Designing a minibinder for a Vagococcus DUF2187 domain-containing protein

The target is a DUF2187 domain-containing protein from Vagococcus.

Target sequence: MEADKIEVGQTYTCESPLLKKSFKGTVEKIYDLSVLVDVHEFEDTDAKKVDDLNGRLVVPFYSVNPS

Starting binder: SEELKKRIKSLIKQISQIYKAASDLLKEFDDPEYEELKELLEMRYELAKKLAKEIKKGKIDDESAIEKLEDILFTMQMIYKVLKSEND

Predicted starting complex, target first:
């Protein structure tokens, strides 16, 4: 997703190598090529990892998709 | 196995190294914009320290420990990359 289209406080469909499935992440902060997201709405198979990661991930812009 | 234990030791060392590198950048910048990344970095490091204690006590199998340490290291590397790219 293009950097100028990503907004703090908005929820997007995200992907990460740390999780098996796509998830919904709410953007907490935007950096040069990445966002810090708060994870909500994740597949049950990822629940343990989301808990272990305290529900926060760094996601590059190319792994952020419009909802 | 001895190979898995060598991998664990290597991951712990890499986590310590990347923590110091990222922490040094955060101190150099001294910028509130990175406070959230600093919080995330510190949380991941605390998780690694807790995991190291569990490994020493034999409370977790080596393969599970490796997976968790790899996840921690990946996150810390991503934080480091963000901090480096903000300077490029």

All structures and changes in binding described here are computational predictions, and none has been confirmed by measurement.

Variant 1. Problem: The binder's Glu36, in helix 2, forms a salt bridge with target Lys29, packs on Leu36 and lies near the like-charged Glu28. What does Glu36→Trp do? Solution: It is predicted to weaken binding and is dropped. The variant cannot be placed reliably on the target, perhaps because a bulky, neutral ring cannot pair with Lys29.

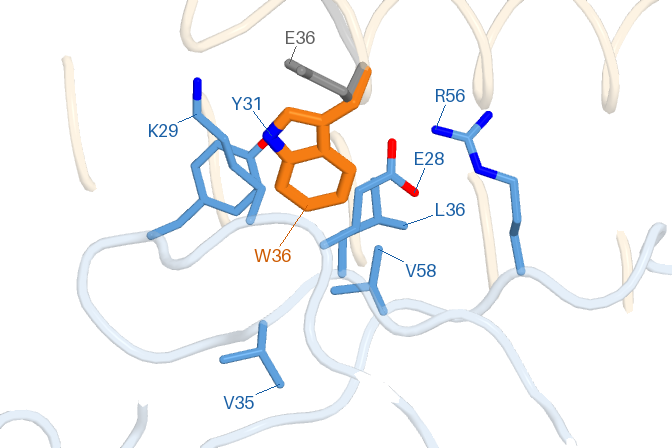
Glu36→Trp overlaid on the earlier pose near target Glu28, Lys29 and Leu36, with the old side chain gray, the new one orange and target residues blue. Throughout, dashed lines are the polar contacts of just the one model drawn; a bond that most other predictions lack is treated as absent in the text.

Variant 2. Problem: The binder's Met78, in helix 3, rests against target Val58. How does Met78→Tyr fare? Solution: Predicted affinity decreases, so methionine stays. No dependable binding arrangement emerges. A rigid ring may fit poorly where a flexible chain can adapt.

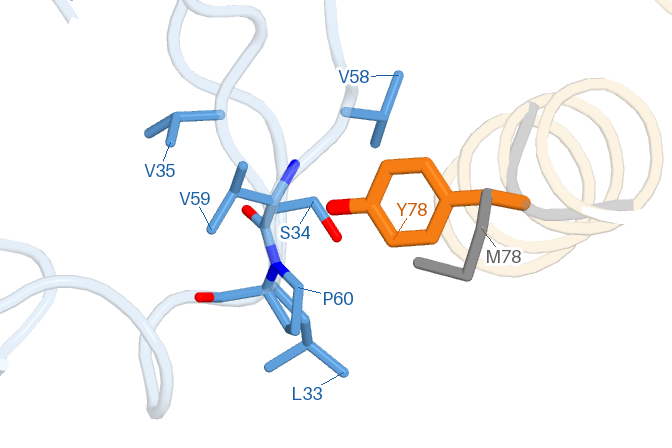
Met78→Tyr overlaid on the earlier pose near target Ser34 and Val58.

Variant 3. Problem: The binder's Phe74, in helix 3, packs against Pro17 and Leu18 in a target loop. What follows from Phe74→Tyr? Solution: The mutation is expected to hurt and is set aside. The model is unsure how this variant sits; possibly the added hydroxyl lacks room or a partner.

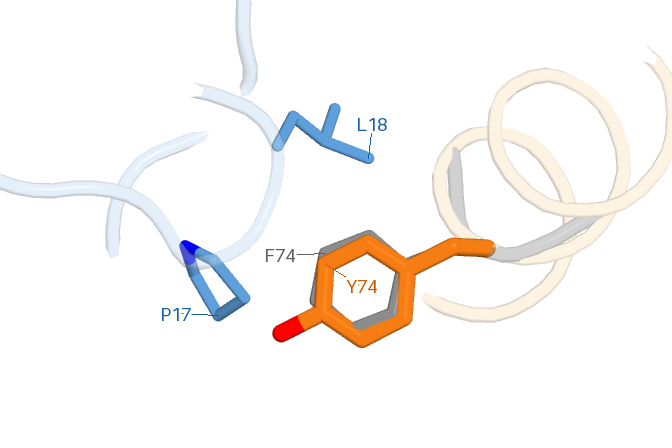
Phe74→Tyr overlaid on the earlier pose beside target Pro17 and Leu18.

Variant 4. Problem: The binder's Glu67, in helix 3, lies against target Lys49 and forms a salt bridge with it. What is the effect of Glu67→Arg? Solution: It is predicted to weaken binding and is discarded. The complex becomes uncertain, plausibly because two positive charges would face each other.

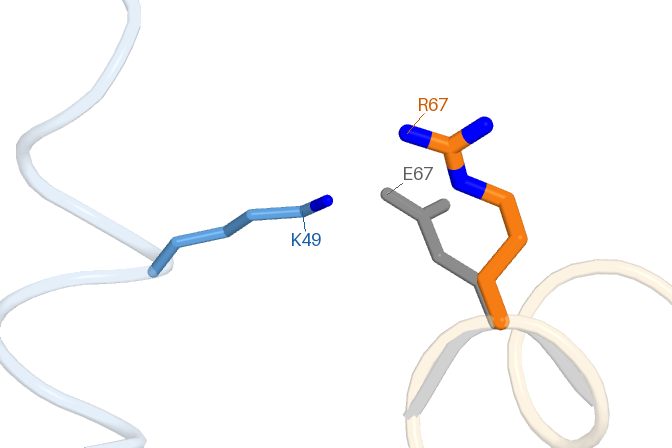
Glu67→Arg overlaid on the earlier pose beside target Lys49.

Variant 5. Problem: In helix 2, the binder's Glu39 makes a salt bridge with target Arg56. What happens with Glu39→Ala? Solution: Predicted affinity falls, and glutamate is retained. No trustworthy pose is found. Alanine cannot pair with arginine, which may matter in this starting interface.

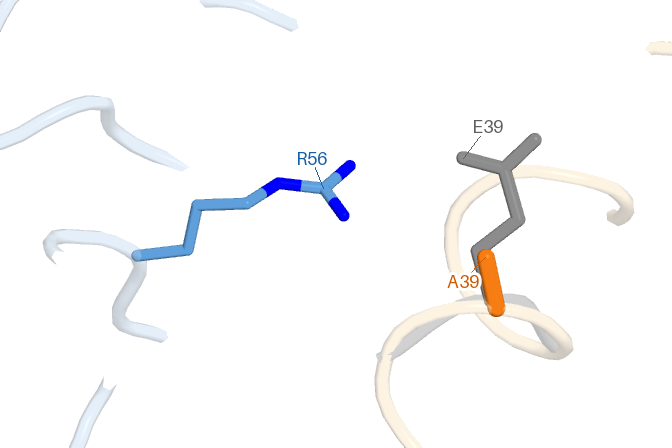
Glu39→Ala overlaid on the earlier pose beside target Arg56.

Variant 6. Problem: The binder's Glu67 still pairs with target Lys49. How does Glu67→Asp compare? Solution: It is expected to hurt, so the starting binder remains the best design so far. Its placement is unreliable. Charge alone seems insufficient: aspartate has a shorter reach and is less suited to a helix.

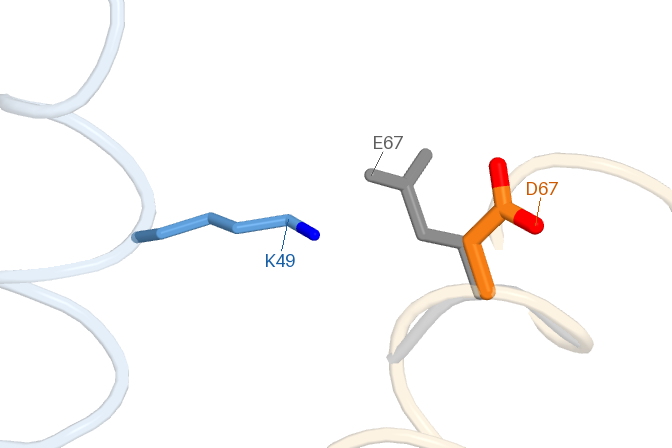
Glu67→Asp overlaid on the earlier pose beside target Lys49.

Variant 7. Problem: The binder's Thr75, in helix 3, only grazes target Leu18 and Leu53. What does Thr75→Ser do? Solution: Predicted affinity increases greatly, making this the best design so far. Serine grazes the same leucines, while binder Leu47 gains packing on target Asp52 and binder Glu67 stops packing on Lys49. Losing a methyl group may let the helices settle differently, but the contacts hardly explain so large an effect.

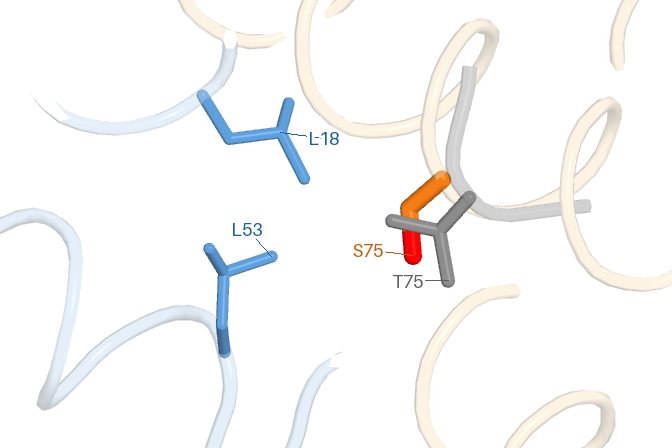
Thr75→Ser beside target Leu18 and Leu53.

Variant 8. Problem: The binder's Met43, in helix 2, touches target Asn54. What comes of Met43→Glu? Solution: Predicted binding is about the same, and the mutation is not kept. Glu43 forms a salt bridge with target Arg56, but binder Glu39 loses its own, and binder Leu47 leaves Asp52. One ion pair apparently just replaces another.

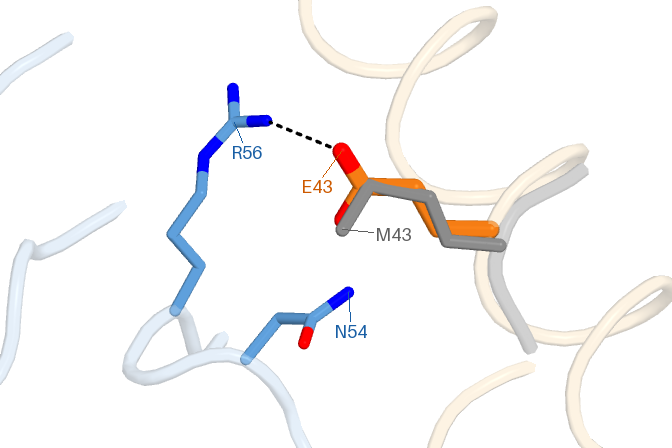
Met43→Glu near target Asn54 and Arg56.

Variant 9. Problem: The binder's Asp71, in helix 3, packs on target Leu18 and forms a salt bridge with Lys49. How does Asp71→Leu fare? Solution: It is predicted to strengthen binding greatly and joins Ser75 in the best design so far. Leu71 packs on target Leu18, Leu53 and Lys49, while binder Ser75 and Met78 now pack on Leu18, with Met78 leaving Val58. The salt bridges from binder positions 39, 67 and 71 all disappear. Covering this greasy patch is probably worth more than those ion pairs.

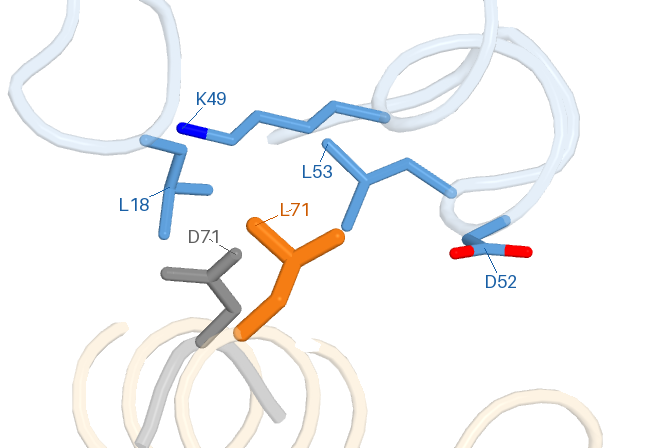
Asp71→Leu among target Leu18, Lys49, Asp52 and Leu53.

Variant 10. Problem: The binder's Val82, in helix 3, leans on target Tyr31. What does Val82→Thr change? Solution: Predicted affinity holds roughly steady, so valine stays. Threonine keeps that contact and hydrogen-bonds to target Ser34. Binder Arg44 gains a hydrogen bond to Asn54 and binder Glu86 packs on Tyr31, but Ser75 no longer packs on Leu18. The new bonds may merely replace bonds to water.

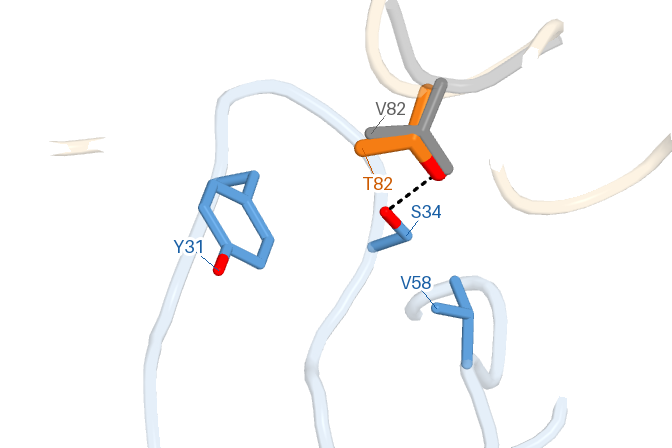
Val82→Thr near target Tyr31, Ser34 and Val58.

Variant 11. Problem: The binder's Arg44, in helix 2, hydrogen-bonds to the backbone of target Leu53 and Arg56 and packs on Leu53. What follows from Arg44→Phe? Solution: It is expected to hurt badly and is dropped. The model finds no convincing pose. Phenylalanine's side chain cannot make those hydrogen bonds, which probably anchor the helix.

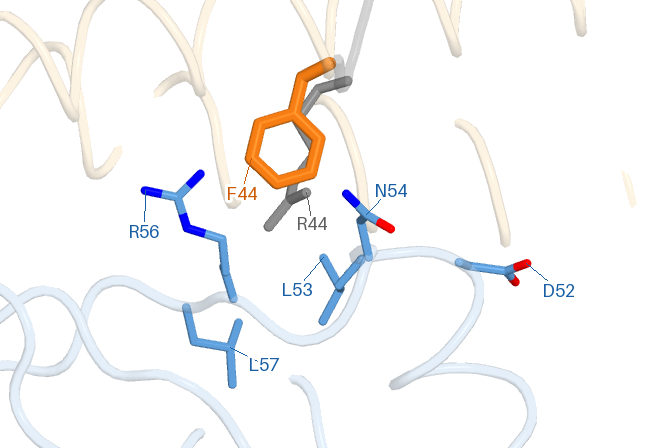
Arg44→Phe near target Leu53, Asn54 and Arg56.

Variant 12. Problem: The binder's Phe74 still covers target Pro17 and Leu18. What is the effect of Phe74→Lys? Solution: Predicted affinity increases, and Lys74 enters the best design so far. Lysine packs on the same two residues, so the contacts do not explain the gain. Its flexible stem may follow the loop better than either aromatic ring while its charged tip reaches water, though tyrosine was tested in an earlier design.

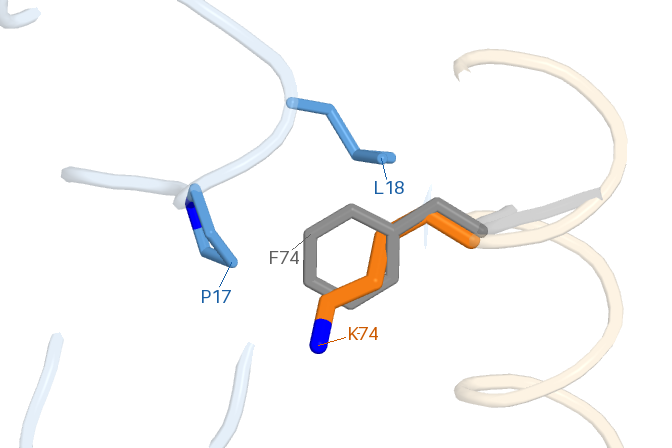
Phe74→Lys beside target Pro17 and Leu18.

Variant 13. Problem: The binder's Ser85, late in helix 3, just brushes target Asp32 and Leu33. What does Ser85→Glu do? Solution: It is expected to make little difference and is not carried forward. Glu85 packs on target Leu33, and binder Glu86 on Tyr31. These peripheral contacts may be too exposed to matter.

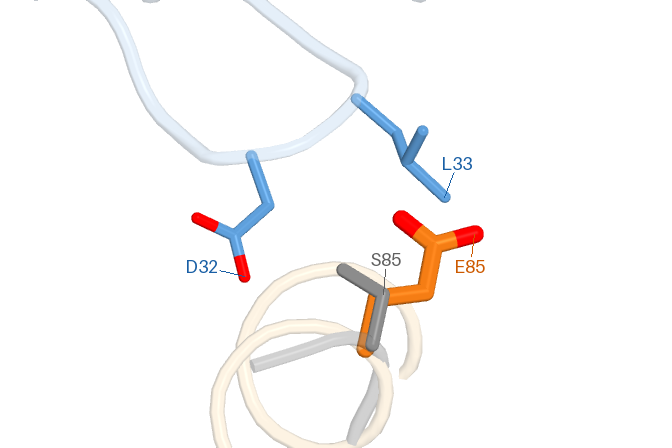
Ser85→Glu near target Asp32 and Leu33.

Variant 14. Problem: The binder's Leu47, in helix 2, packs against target Asp52. How does Leu47→Phe compare? Solution: Predicted binding is essentially unchanged, so leucine remains. The ring also packs on Asp52, while binder Val82 loses a contact with target Val58. Extra nonpolar bulk probably gains little against a charged partner.

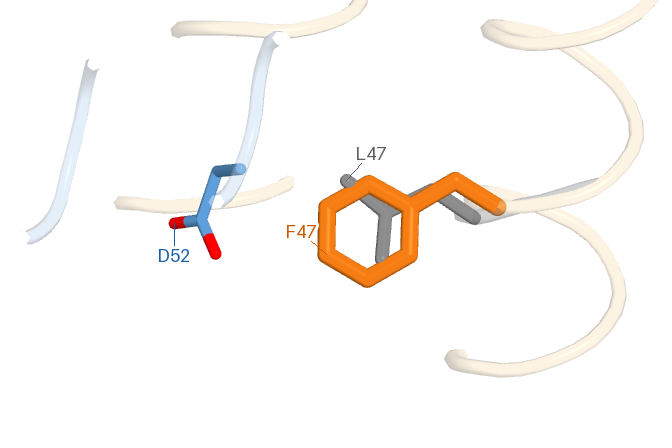
Leu47→Phe beside target Asp52.

Variant 15. Problem: The binder's Arg44 still packs on target Leu53 and bonds to the backbone of Leu53 and Arg56. What happens with Arg44→Tyr? Solution: Predicted affinity decreases sharply, and arginine stays. Tyrosine keeps the packing and the bond to Arg56, but not the bond to Leu53. Binder Leu47, Ser75 and Met78 lose packing on target Asp52, Leu18 and Pro17, respectively. Neither aromatic residue seems able to match arginine's reach and multiple hydrogen-bond donors.

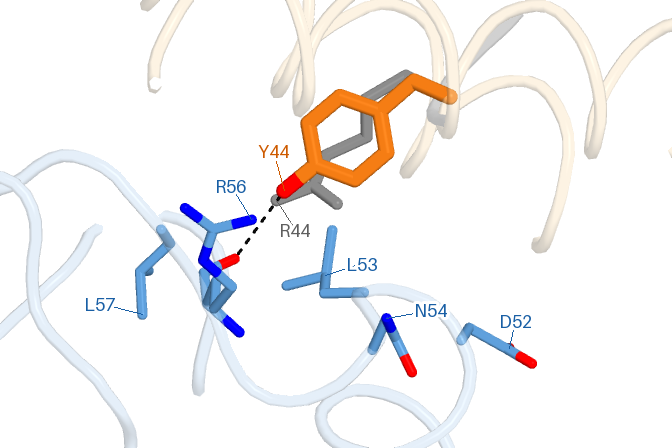
Arg44→Tyr near target Leu53, Asn54 and Arg56.

Variant 16. Problem: The binder's Val82 now touches target Tyr31 and Val58. What comes of Val82→Leu? Solution: The expected effect is neutral, and the mutation is left out. Leucine keeps both contacts and also reaches target Ser34. As with threonine, the site seems tolerant, with little to gain from an extra contact.

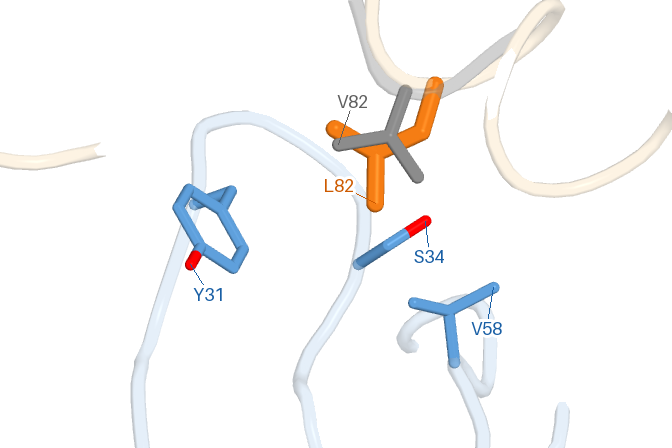
Val82→Leu among target Tyr31, Ser34 and Val58.

Variant 17. Problem: The binder's Leu47 still rests on target Asp52. How does Leu47→Ile fare? Solution: It is predicted to weaken binding and is discarded. Isoleucine only skims target Asp52 and Asn54. Branching close to the backbone probably denies it the reach that leucine and phenylalanine share.

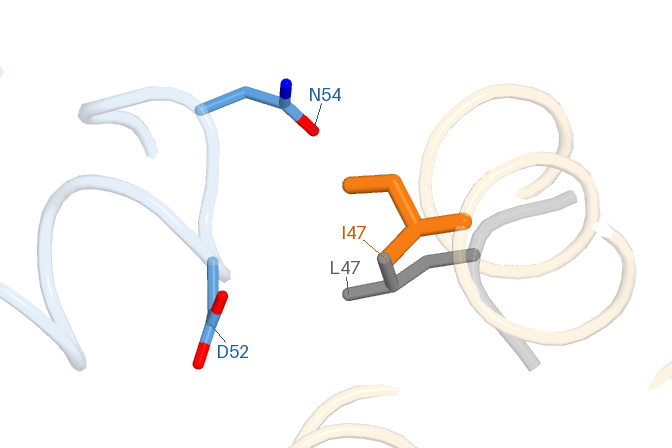
Leu47→Ile near target Asp52 and Asn54.

The overall best design is variant 12, carrying Asp71→Leu, Phe74→Lys and Thr75→Ser. Its interface is modelled with confidence, and it is predicted to bind far better than the starting binder.

Final binder: SEELKKRIKSLIKQISQIYKAASDLLKEFDDPEYEELKELLEMRYELAKKLAKEIKKGKIDDESAIEKLELILKSMQMIYKVLKSEND

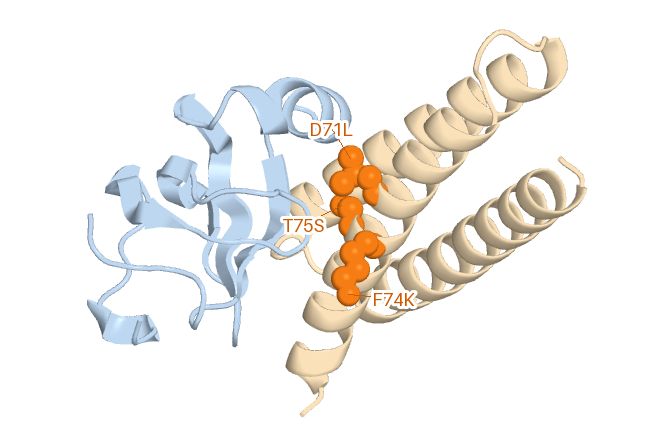
The final complex, with the target pale blue, the binder pale orange and the mutated side chains shown as orange spheres.

The predictions favor a binder whose helix 3 covers the target's nonpolar Pro17, Leu18 and Leu53. That calls for leucine at binder position 71, a small serine at 75, and flexible chains at 74 and 78, here lysine and methionine. In helix 2, they favor arginine at 44 to hydrogen-bond with the target backbone, and leucine or phenylalanine at 47 to reach Asp52. Binder Tyr34, Leu37 and Val82 pack on target Tyr31, with threonine or leucine also tolerated at 82.

Around this core, binder Glu33 and Glu36 pair with target Lys29, and binder Lys68 with Asp52. The glutamates at 39 and 67 are favored over the replacements tried in the starting binder, though their salt bridges are absent from the final design. Above all, the predictions argue against aromatic rings at 44, and also against tryptophan at 36, tyrosine at 74 or 78, and isoleucine at 47.